Researcher: The target is a bacterial restriction system protein, the Mrr-like N-terminal domain-containing protein.

Target sequence: MKKITKESFNKDLYKNTGINELILLAIYSVVSNGKKCTFERLVKECFDLFPKTFSFSKYSKWPDSRKLDRPLRTLRKRKLIKGDPKTSFSLTKAGQKIAIETAKNFRQRKLFK

Starting minibinder: GFEDFTLEELKEELEYIQDALEQVKENLAEAKKENEEEQADDSIDKDEKSFIKYNYEYFEKFSKEFIKDLKENIKELKRLIKEKQ

Modelled complex:
């Protein structure tokens, strides 16, 4: 299983990937590094990995946690994640499968090893 | 620090930060209204309402700190522009 780097991905790589898949990959990244995926940590990870998607549109240096609100509710309803923002999030088996498939589609991440 | 910026760079950064401030204010006002509407929506169960409320409260706290930081930067940029004109 390949580690996801902490450096941000090239924006052309992920601009056409759905926001749900990016969030699943971010959760996978946090958990794979042995950390509890709290809401706060997930906001930071999404911004660190995919800043174009998860920043304020006119001020790209700041994370916009609101970008996570509707997608997290959708992912939980689709049973791709478990948990809640008061505690932490984890991937279901189905969610992990999608996260791993998304990571495989990001061939370019290997150029930043 | 803005001290090493040219006058042109200071003016560009001021416009950029002023636009960011307006966006954050608009986003916070919209988020507050959406949270109020969802909390009042009887079709949303209590577990889902708790989820929505927590996310809004986090966003509100973060946004208020961000607005304060942006306003401080705007004040400093205006001061530096005046000094260089």
């Amino acid at each position: 299983m390949k580690k996801i780097t902490k450096e941000s991905f090239n924006k052309d790589l992920y601009k056409n990937t759905g926001i749900n898949e990016l969030i699943l990959l971010a959760i996978y990244s946090v958990v794979s590094n042995g950390k509890k995926c709290t809401f706060e940590r997930l906001v930071k990870e999404c911004f660190d990995l995919f800043p174009k998607t998860f920043s304020f549109s006119k001020y790209s240096k700041w994370p916009d946690s609101r970008k996570l609100d509707r997608p997290l509710r959708t992912l939980r309803k689709r049973k791709l994640i478990k948990g809640d923002p008061k505690t932490s999030f984890s991937l279901t088996k189905a969610g992990q499968k999608i996260a791993i498939e998304t990571a495989k589609n990001f061939r370019q991440r290997k150029l930043f090893k | 620090g803005f001290e090493d910026f040219t006058l042109e760079e200071l003016k560009e950064e001021l416009e950029y930060i002023q636009d960011a401030l307006e966006q954050v204010k608009e986003n916070l006002a919209e988020a507050k209204k959406e949270n109020e509407e969802e909390q009042a929506d009887d079709s949303i169960d209590k577990d889902e309402k708790s989820f929505i409320k927590y996310n809004y409260e986090y966003f509100e706290k973060f946004s208020k700190e961000f607005i304060k930081d942006l306003k401080e930067n705007i004040k400093e940029l205006k001061r530096l522009i005046k000094e260089k004109q």

Modeller: All structures and binding outcomes here are computed predictions, not measurements.

Researcher: Which way does affinity move with the binder mutation A31G?

Modeller: Predicted affinity stays about where it is, so the starting design remains the current lead. A31, in the binder's first helix, rests against target R66, which glycine only grazes. Binder N27 gains hydrogen bonds to target D64 and R66, while binder N55 and Y58 lose some packing, so the changes may offset each other.

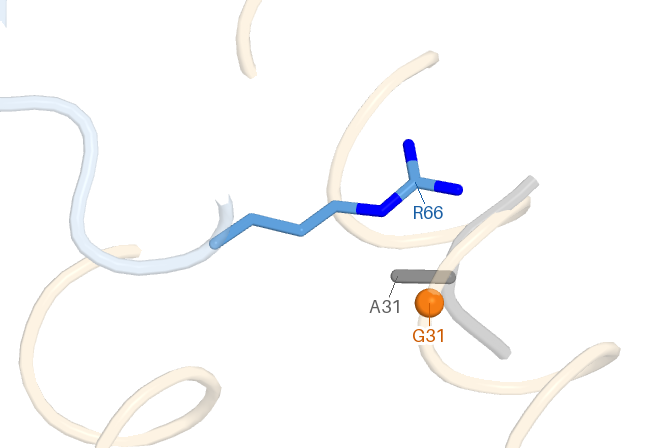
A31G beside target R66, with the old side chain in gray, the new in orange and the target in blue. Throughout, dashed lines are the polar contacts of just the one model drawn; only those that persist from model to model count as bonds in the text.

Researcher: Does A20R make the binder less effective?

Modeller: Yes, far less effective in the prediction. A20, also in the first helix, lies against target Y59. With arginine, the binder has no reliable placement, leaving no new contacts to interpret. A long, charged side chain probably cannot fit where the methyl group sits.

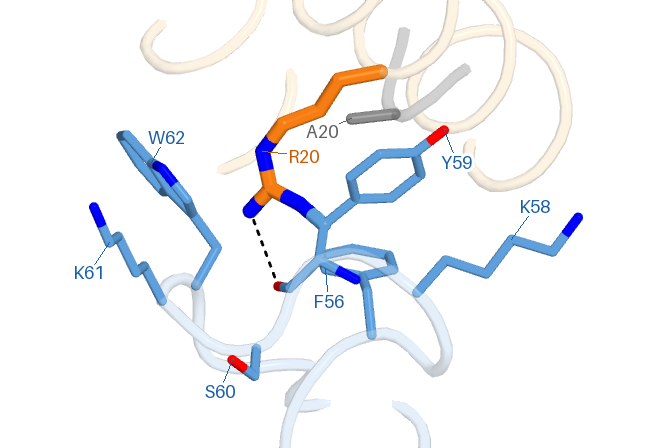
A20R with target K58, Y59, W62 and their neighbours.

Researcher: Does Q23D loosen the binder's hold?

Modeller: No, the predicted hold becomes firmer, and this variant becomes the current lead. In the first helix, Q23 hydrogen bonds to target S57 and the backbone of target K58. Aspartate gives up both bonds but still lies against K58. Its negative charge may suit that lysine, though no salt bridge appears, so the contacts leave the gain unexplained.

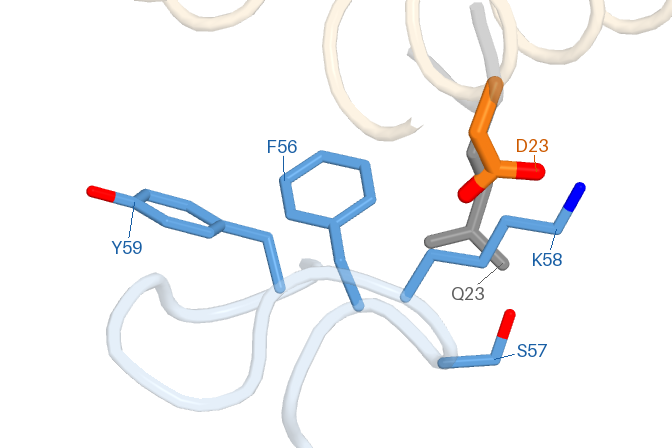
Q23D with target F56, S57, K58 and Y59.

Researcher: Is Y58K bad news for binding?

Modeller: It is predicted to be neither good nor bad, so tyrosine stays. From the second helix, Y58 touches target F39, E40 and S65. Lysine keeps the first two, trades S65 for target P85 and forms a salt bridge with E40. Binder Y54 and N55 lose contact with F39, and Y54 loses its hydrogen bond to E40, but binder F62 now reaches both target residues, which may compensate.

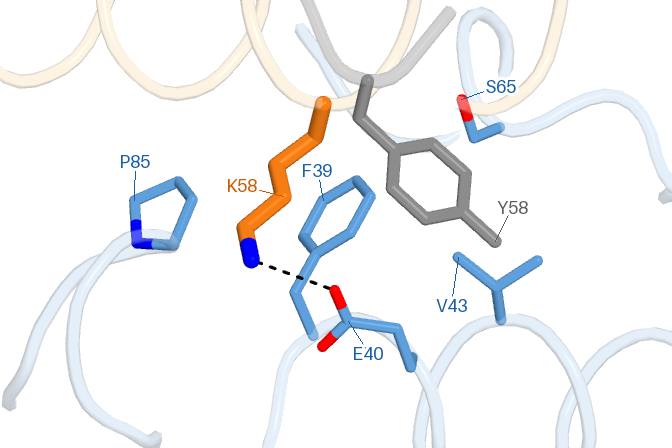
Y58K with target F39, E40, V43, S65 and P85.

Researcher: If F59Y is the only difference from the current lead, does binding remain the same?

Modeller: Yes, computed binding is about the same, and the mutation is not kept. Either ring at this second-helix position sits against target F56 and R66, and the added hydroxyl finds no hydrogen bond partner on the target.

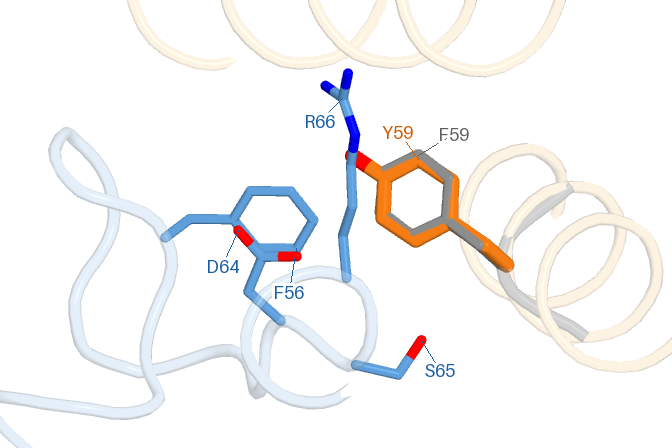
F59Y with target F56, D64, S65 and R66.

Researcher: Does the binder bind better or worse after F62R?

Modeller: Far better, by prediction, so F62R joins Q23D in the current lead. In the second helix, F62 leans on target W62 and P63, whereas arginine makes no consistent target contact. Elsewhere, binder Y58 picks up target V43, and binder D69 picks up target W62. The benefit may come from neighbours settling differently, since the arginine's own contacts do not explain it.

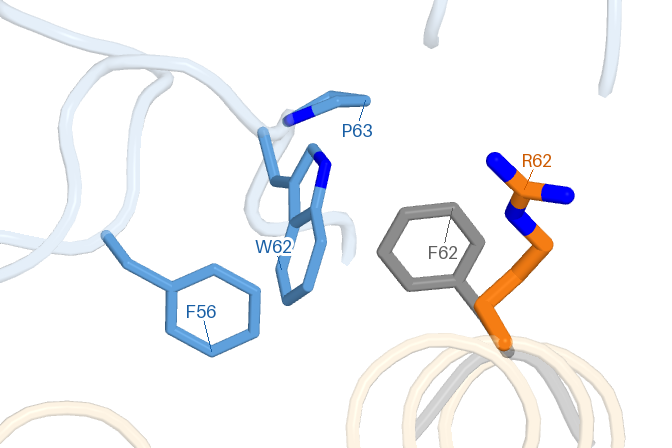
F62R with target F56, W62 and P63.

Researcher: In which direction does affinity move with Y58K on this new lead?

Modeller: Predicted affinity drops sharply, so Y58 stays. The tyrosine now covers target F39, E40, V43 and S65, and with lysine no dependable complex emerges. The same mutation is tolerated while the binder has F62, which suggests that the phenylalanine can cover for the missing ring and arginine cannot.

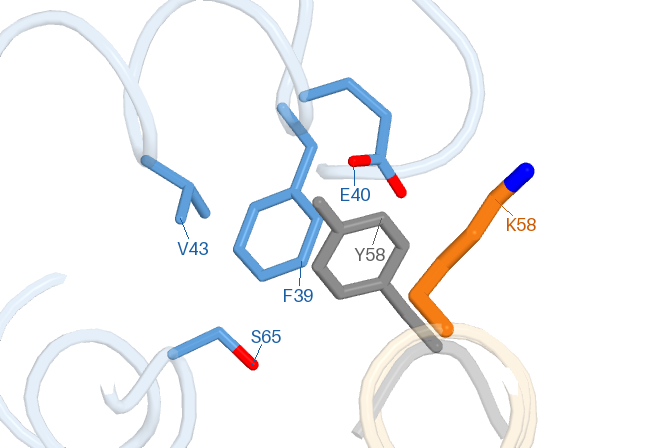
Y58K with target F39, E40, V43 and S65.

Researcher: Does A20L render the binder less effective?

Modeller: Yes, it is expected to bind much less effectively. Leucine still touches target Y59, as alanine does, but binder L70 loses that tyrosine and binder D69 loses target W62. The extra bulk plausibly props this end of the binder away from the target.

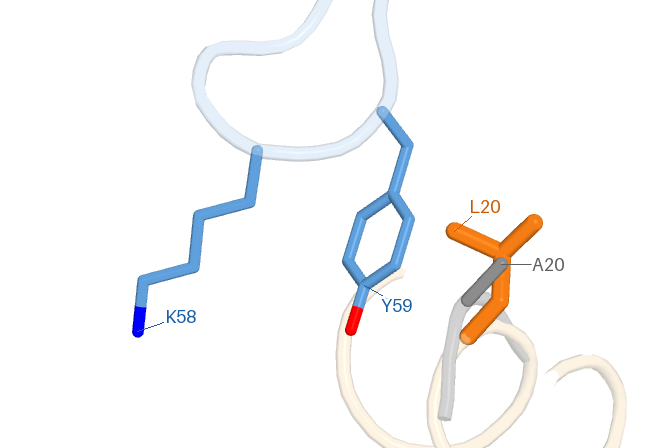
A20L beside target K58 and Y59.

Researcher: Does D47I reduce how well the binder holds on?

Modeller: No, the modelled hold is essentially unaffected, and the current lead stands. D47, in the second helix, forms a salt bridge with target R76, while isoleucine has no lasting target contact. Binder F51 also loses its packing against target L72, R73 and F89. The salt bridge seems dispensable, though it is unclear why these losses cost so little.

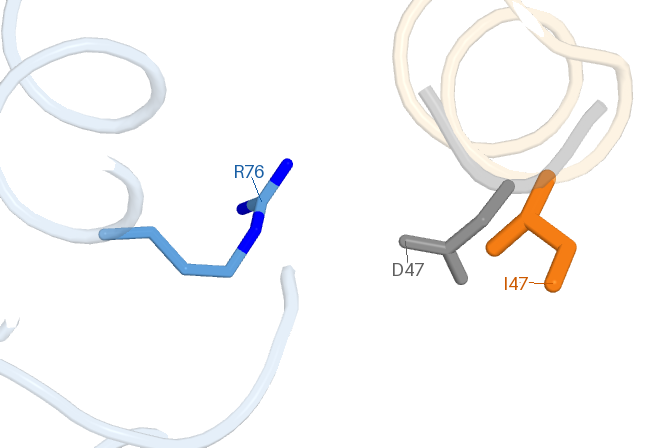
D47I beside target R76.

Researcher: Is A31Q bad for binding?

Modeller: Yes, predicted binding is weaker, so alanine stays. Both side chains touch target R66, but with glutamine, binder E34 loses its salt bridge to that arginine while binder N27 comes to rest against it. Since glycine is tolerated here, the likely trouble is a larger side chain disturbing the charge pairing around R66.

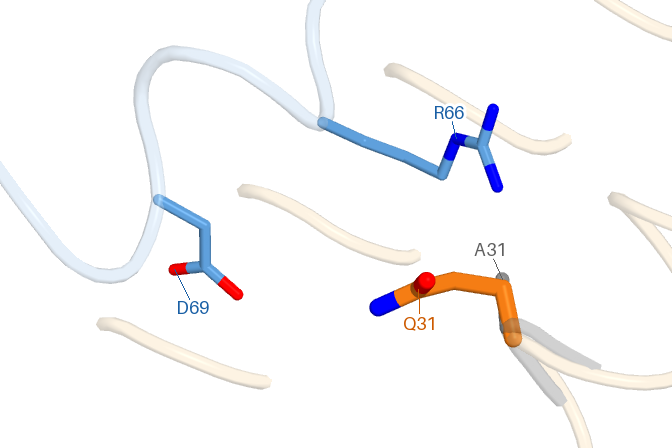
A31Q with target R66 and D69.

Researcher: With L70I as the only change to the current lead, does binding stay the same?

Modeller: Yes, it is predicted to stay about level, and leucine is retained. L70, in the second helix, touches target Y59 and W62, while isoleucine, which branches closer to the backbone, reaches only W62. Losing this contact with Y59 alone appears to matter little.

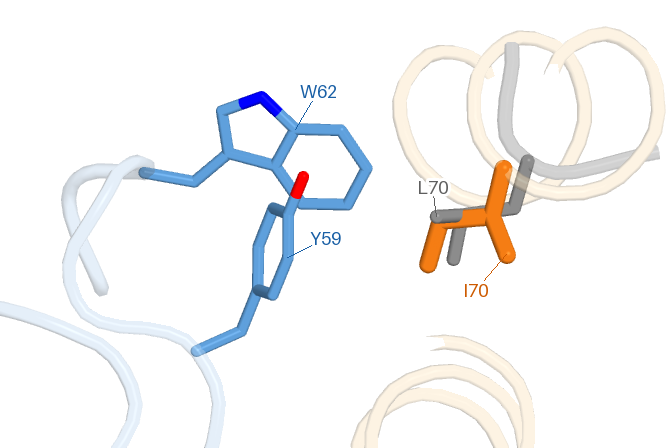
L70I with target Y59 and W62.

Researcher: Is binding better or worse after Y54R?

Modeller: Far worse, according to the prediction. From the second helix, Y54 nestles against target F39, P85 and K86 and hydrogen bonds to target E40. Arginine keeps only P85, and binder L70 also loses target Y59. Although arginine could in principle pair with E40, it forms no such bridge and seems a poor substitute for the broad ring.

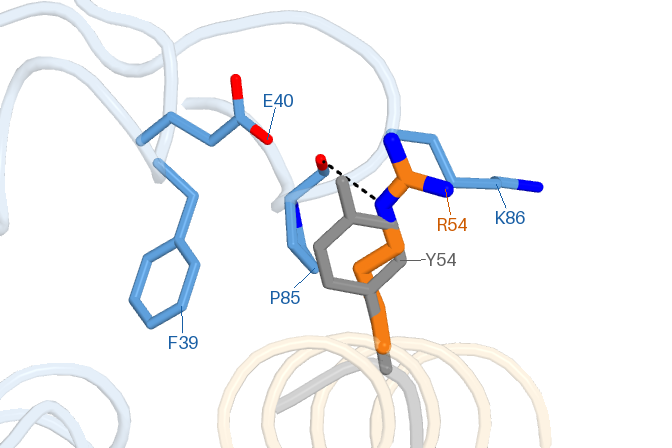
Y54R with target F39, E40, P85 and K86.

Researcher: Where does affinity go with A20M?

Modeller: Computed affinity goes steeply down. Methionine keeps alanine's contact with target Y59, but as with leucine, binder D69 and L70 lose target W62 and Y59, respectively. A new salt bridge between binder D23 and target K58 does not rescue it. Even a flexible side chain appears too large for this spot.

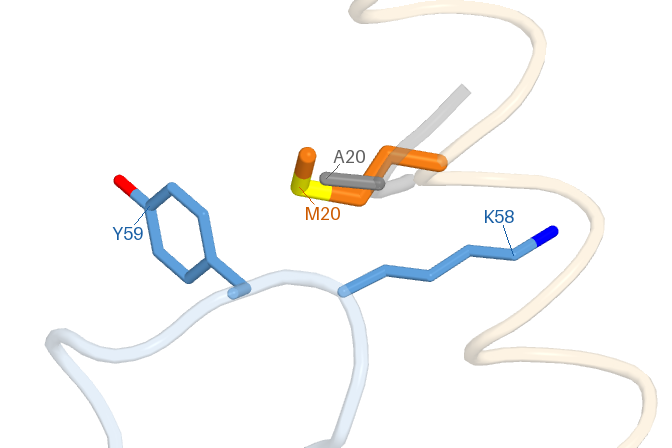
A20M beside target K58 and Y59.

Researcher: Does Y54M leave the binder less effective?

Modeller: Yes, its predicted binding is much weaker. Methionine keeps target P85 and K86 and adds target D84, but lacks the tyrosine's contact with target F39 and its hydrogen bond to target E40. Binder N55 loses F39 too. A hydrophobic chain alone seems insufficient here.

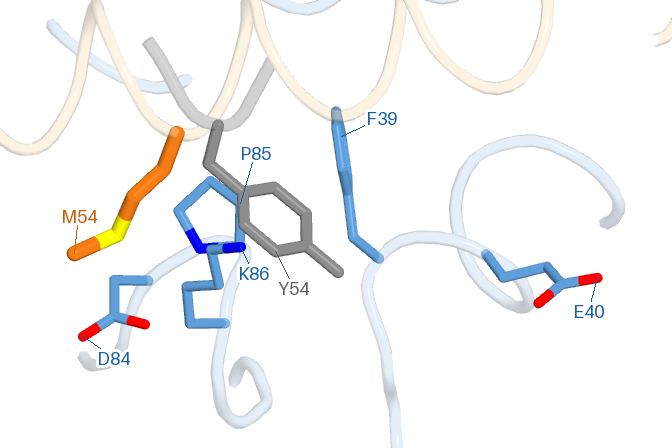
Y54M with target F39, E40, D84, P85 and K86.

Researcher: Does F66Y weaken the hold on the target?

Modeller: No, the expected hold is much the same, and the current lead is unchanged. At this second-helix position, both rings lie against target F56 and W62. Tyrosine adds a hydrogen bond to the backbone of target P63, which may only repay the cost of taking its hydroxyl out of water.

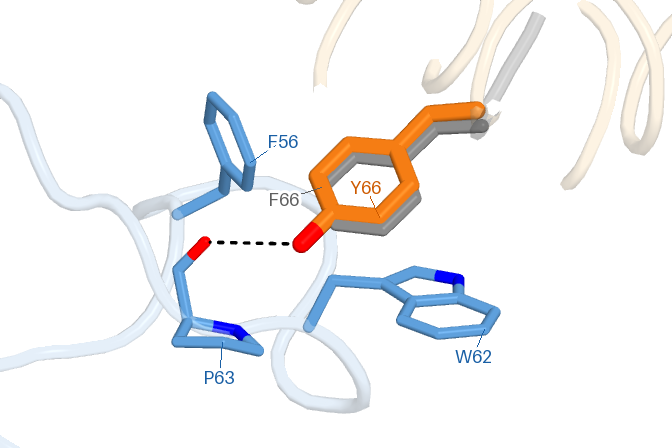
F66Y with target F56, W62 and P63.

Researcher: Is Y54I bad news for the binder?

Modeller: Yes, very bad news for predicted binding, so Y54 stays. The isoleucine variant cannot be placed on the target with any certainty. A short, branched side chain presumably cannot span target F39, P85 and K86 as tyrosine does, and it has no hydroxyl to offer target E40.

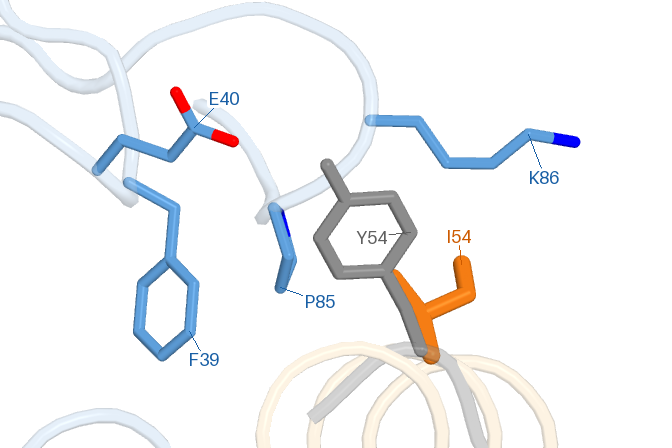
Y54I with target F39, E40, P85 and K86.

Researcher: If F66L is all that differs from the current lead, is binding unchanged?

Modeller: No, predicted binding increases, and F66L is carried forward. Leucine keeps the phenylalanine's contacts with target F56 and W62 and adds target Y59. Binder R62 now touches W62, while binder D69 lets go of it. The smaller aliphatic side chain may fit among these three aromatic residues better than a rigid ring does.

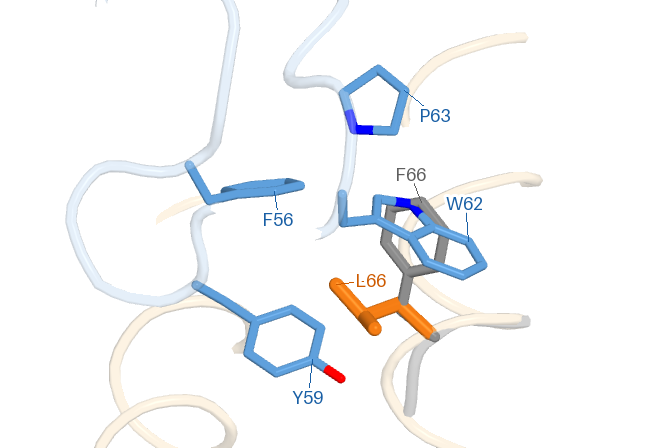
F66L with target F56, Y59, W62 and P63.

Researcher: Does the binder do better or worse after D23Q?

Modeller: Neither, as binding is predicted to be similar, so D23 stays. Both residues lie against target K58, and glutamine restores the hydrogen bonds to its backbone and to target S57. Aspartate's earlier advantage does not show alongside binder R62 and L66, so it seems to depend on the rest of the interface.

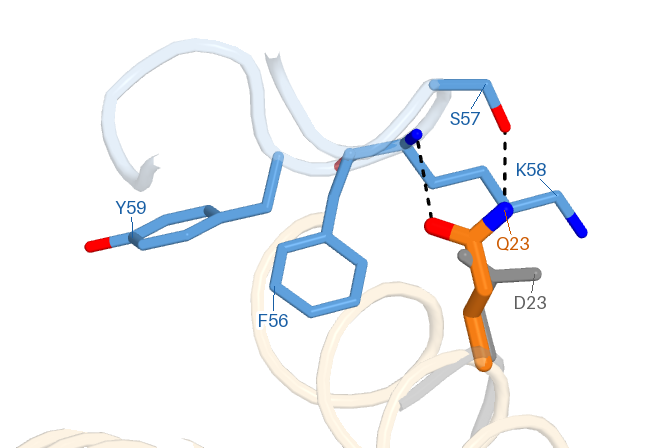
D23Q with target F56, S57, K58 and Y59.

Researcher: Which variant is best overall?

Modeller: The one combining Q23D, F62R and F66L, which has a confidently modelled interface and is predicted to bind far better than the start.

Final sequence: GFEDFTLEELKEELEYIQDALEDVKENLAEAKKENEEEQADDSIDKDEKSFIKYNYEYFEKRSKELIKDLKENIKELKRLIKEKQ

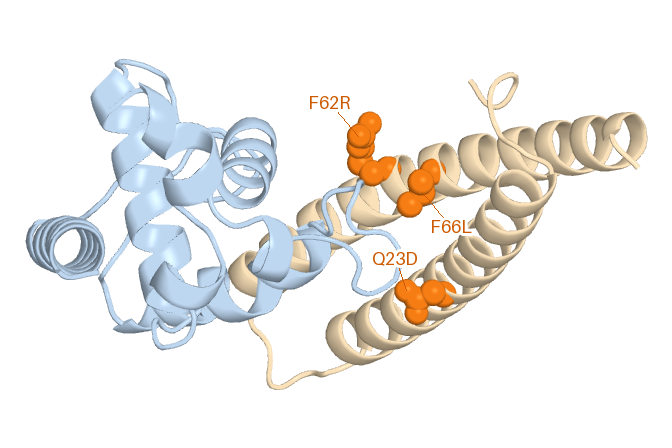
The whole final complex, with the target in pale blue, the binder in pale orange and the Q23D, F62R and F66L side chains as orange spheres.

Researcher: What does this target want from a binder?

Modeller: The predictions favor tyrosines at binder positions 54 and 58, against target F39 and E40. At the target's aromatic patch of F56, Y59 and W62, they favor a small alanine at binder position 20 and leucine over a ring at 66. Arginine is strongly preferred to phenylalanine at binder position 62, perhaps indirectly, while aspartate at 23 helps in one setting and ties with glutamine in another.

Near target R66, binder position 31 does best small, and 59 accepts phenylalanine or tyrosine. In the final model, binder E30, E34, E38 and E48 form salt bridges across target R66, R70 and R73, binder F51 packs broadly around target L72 and P85, and binder N55 hydrogen bonds to target D69, although no variant tests those positions.

The predictions argue against bulky side chains at binder position 20, glutamine at 31, arginine, methionine or isoleucine at 54, and lysine at 58 once 62 is arginine. An added hydrogen bond or salt bridge does not by itself ensure better predicted binding, and a mutation tolerated in one design can be costly after a neighbour changes.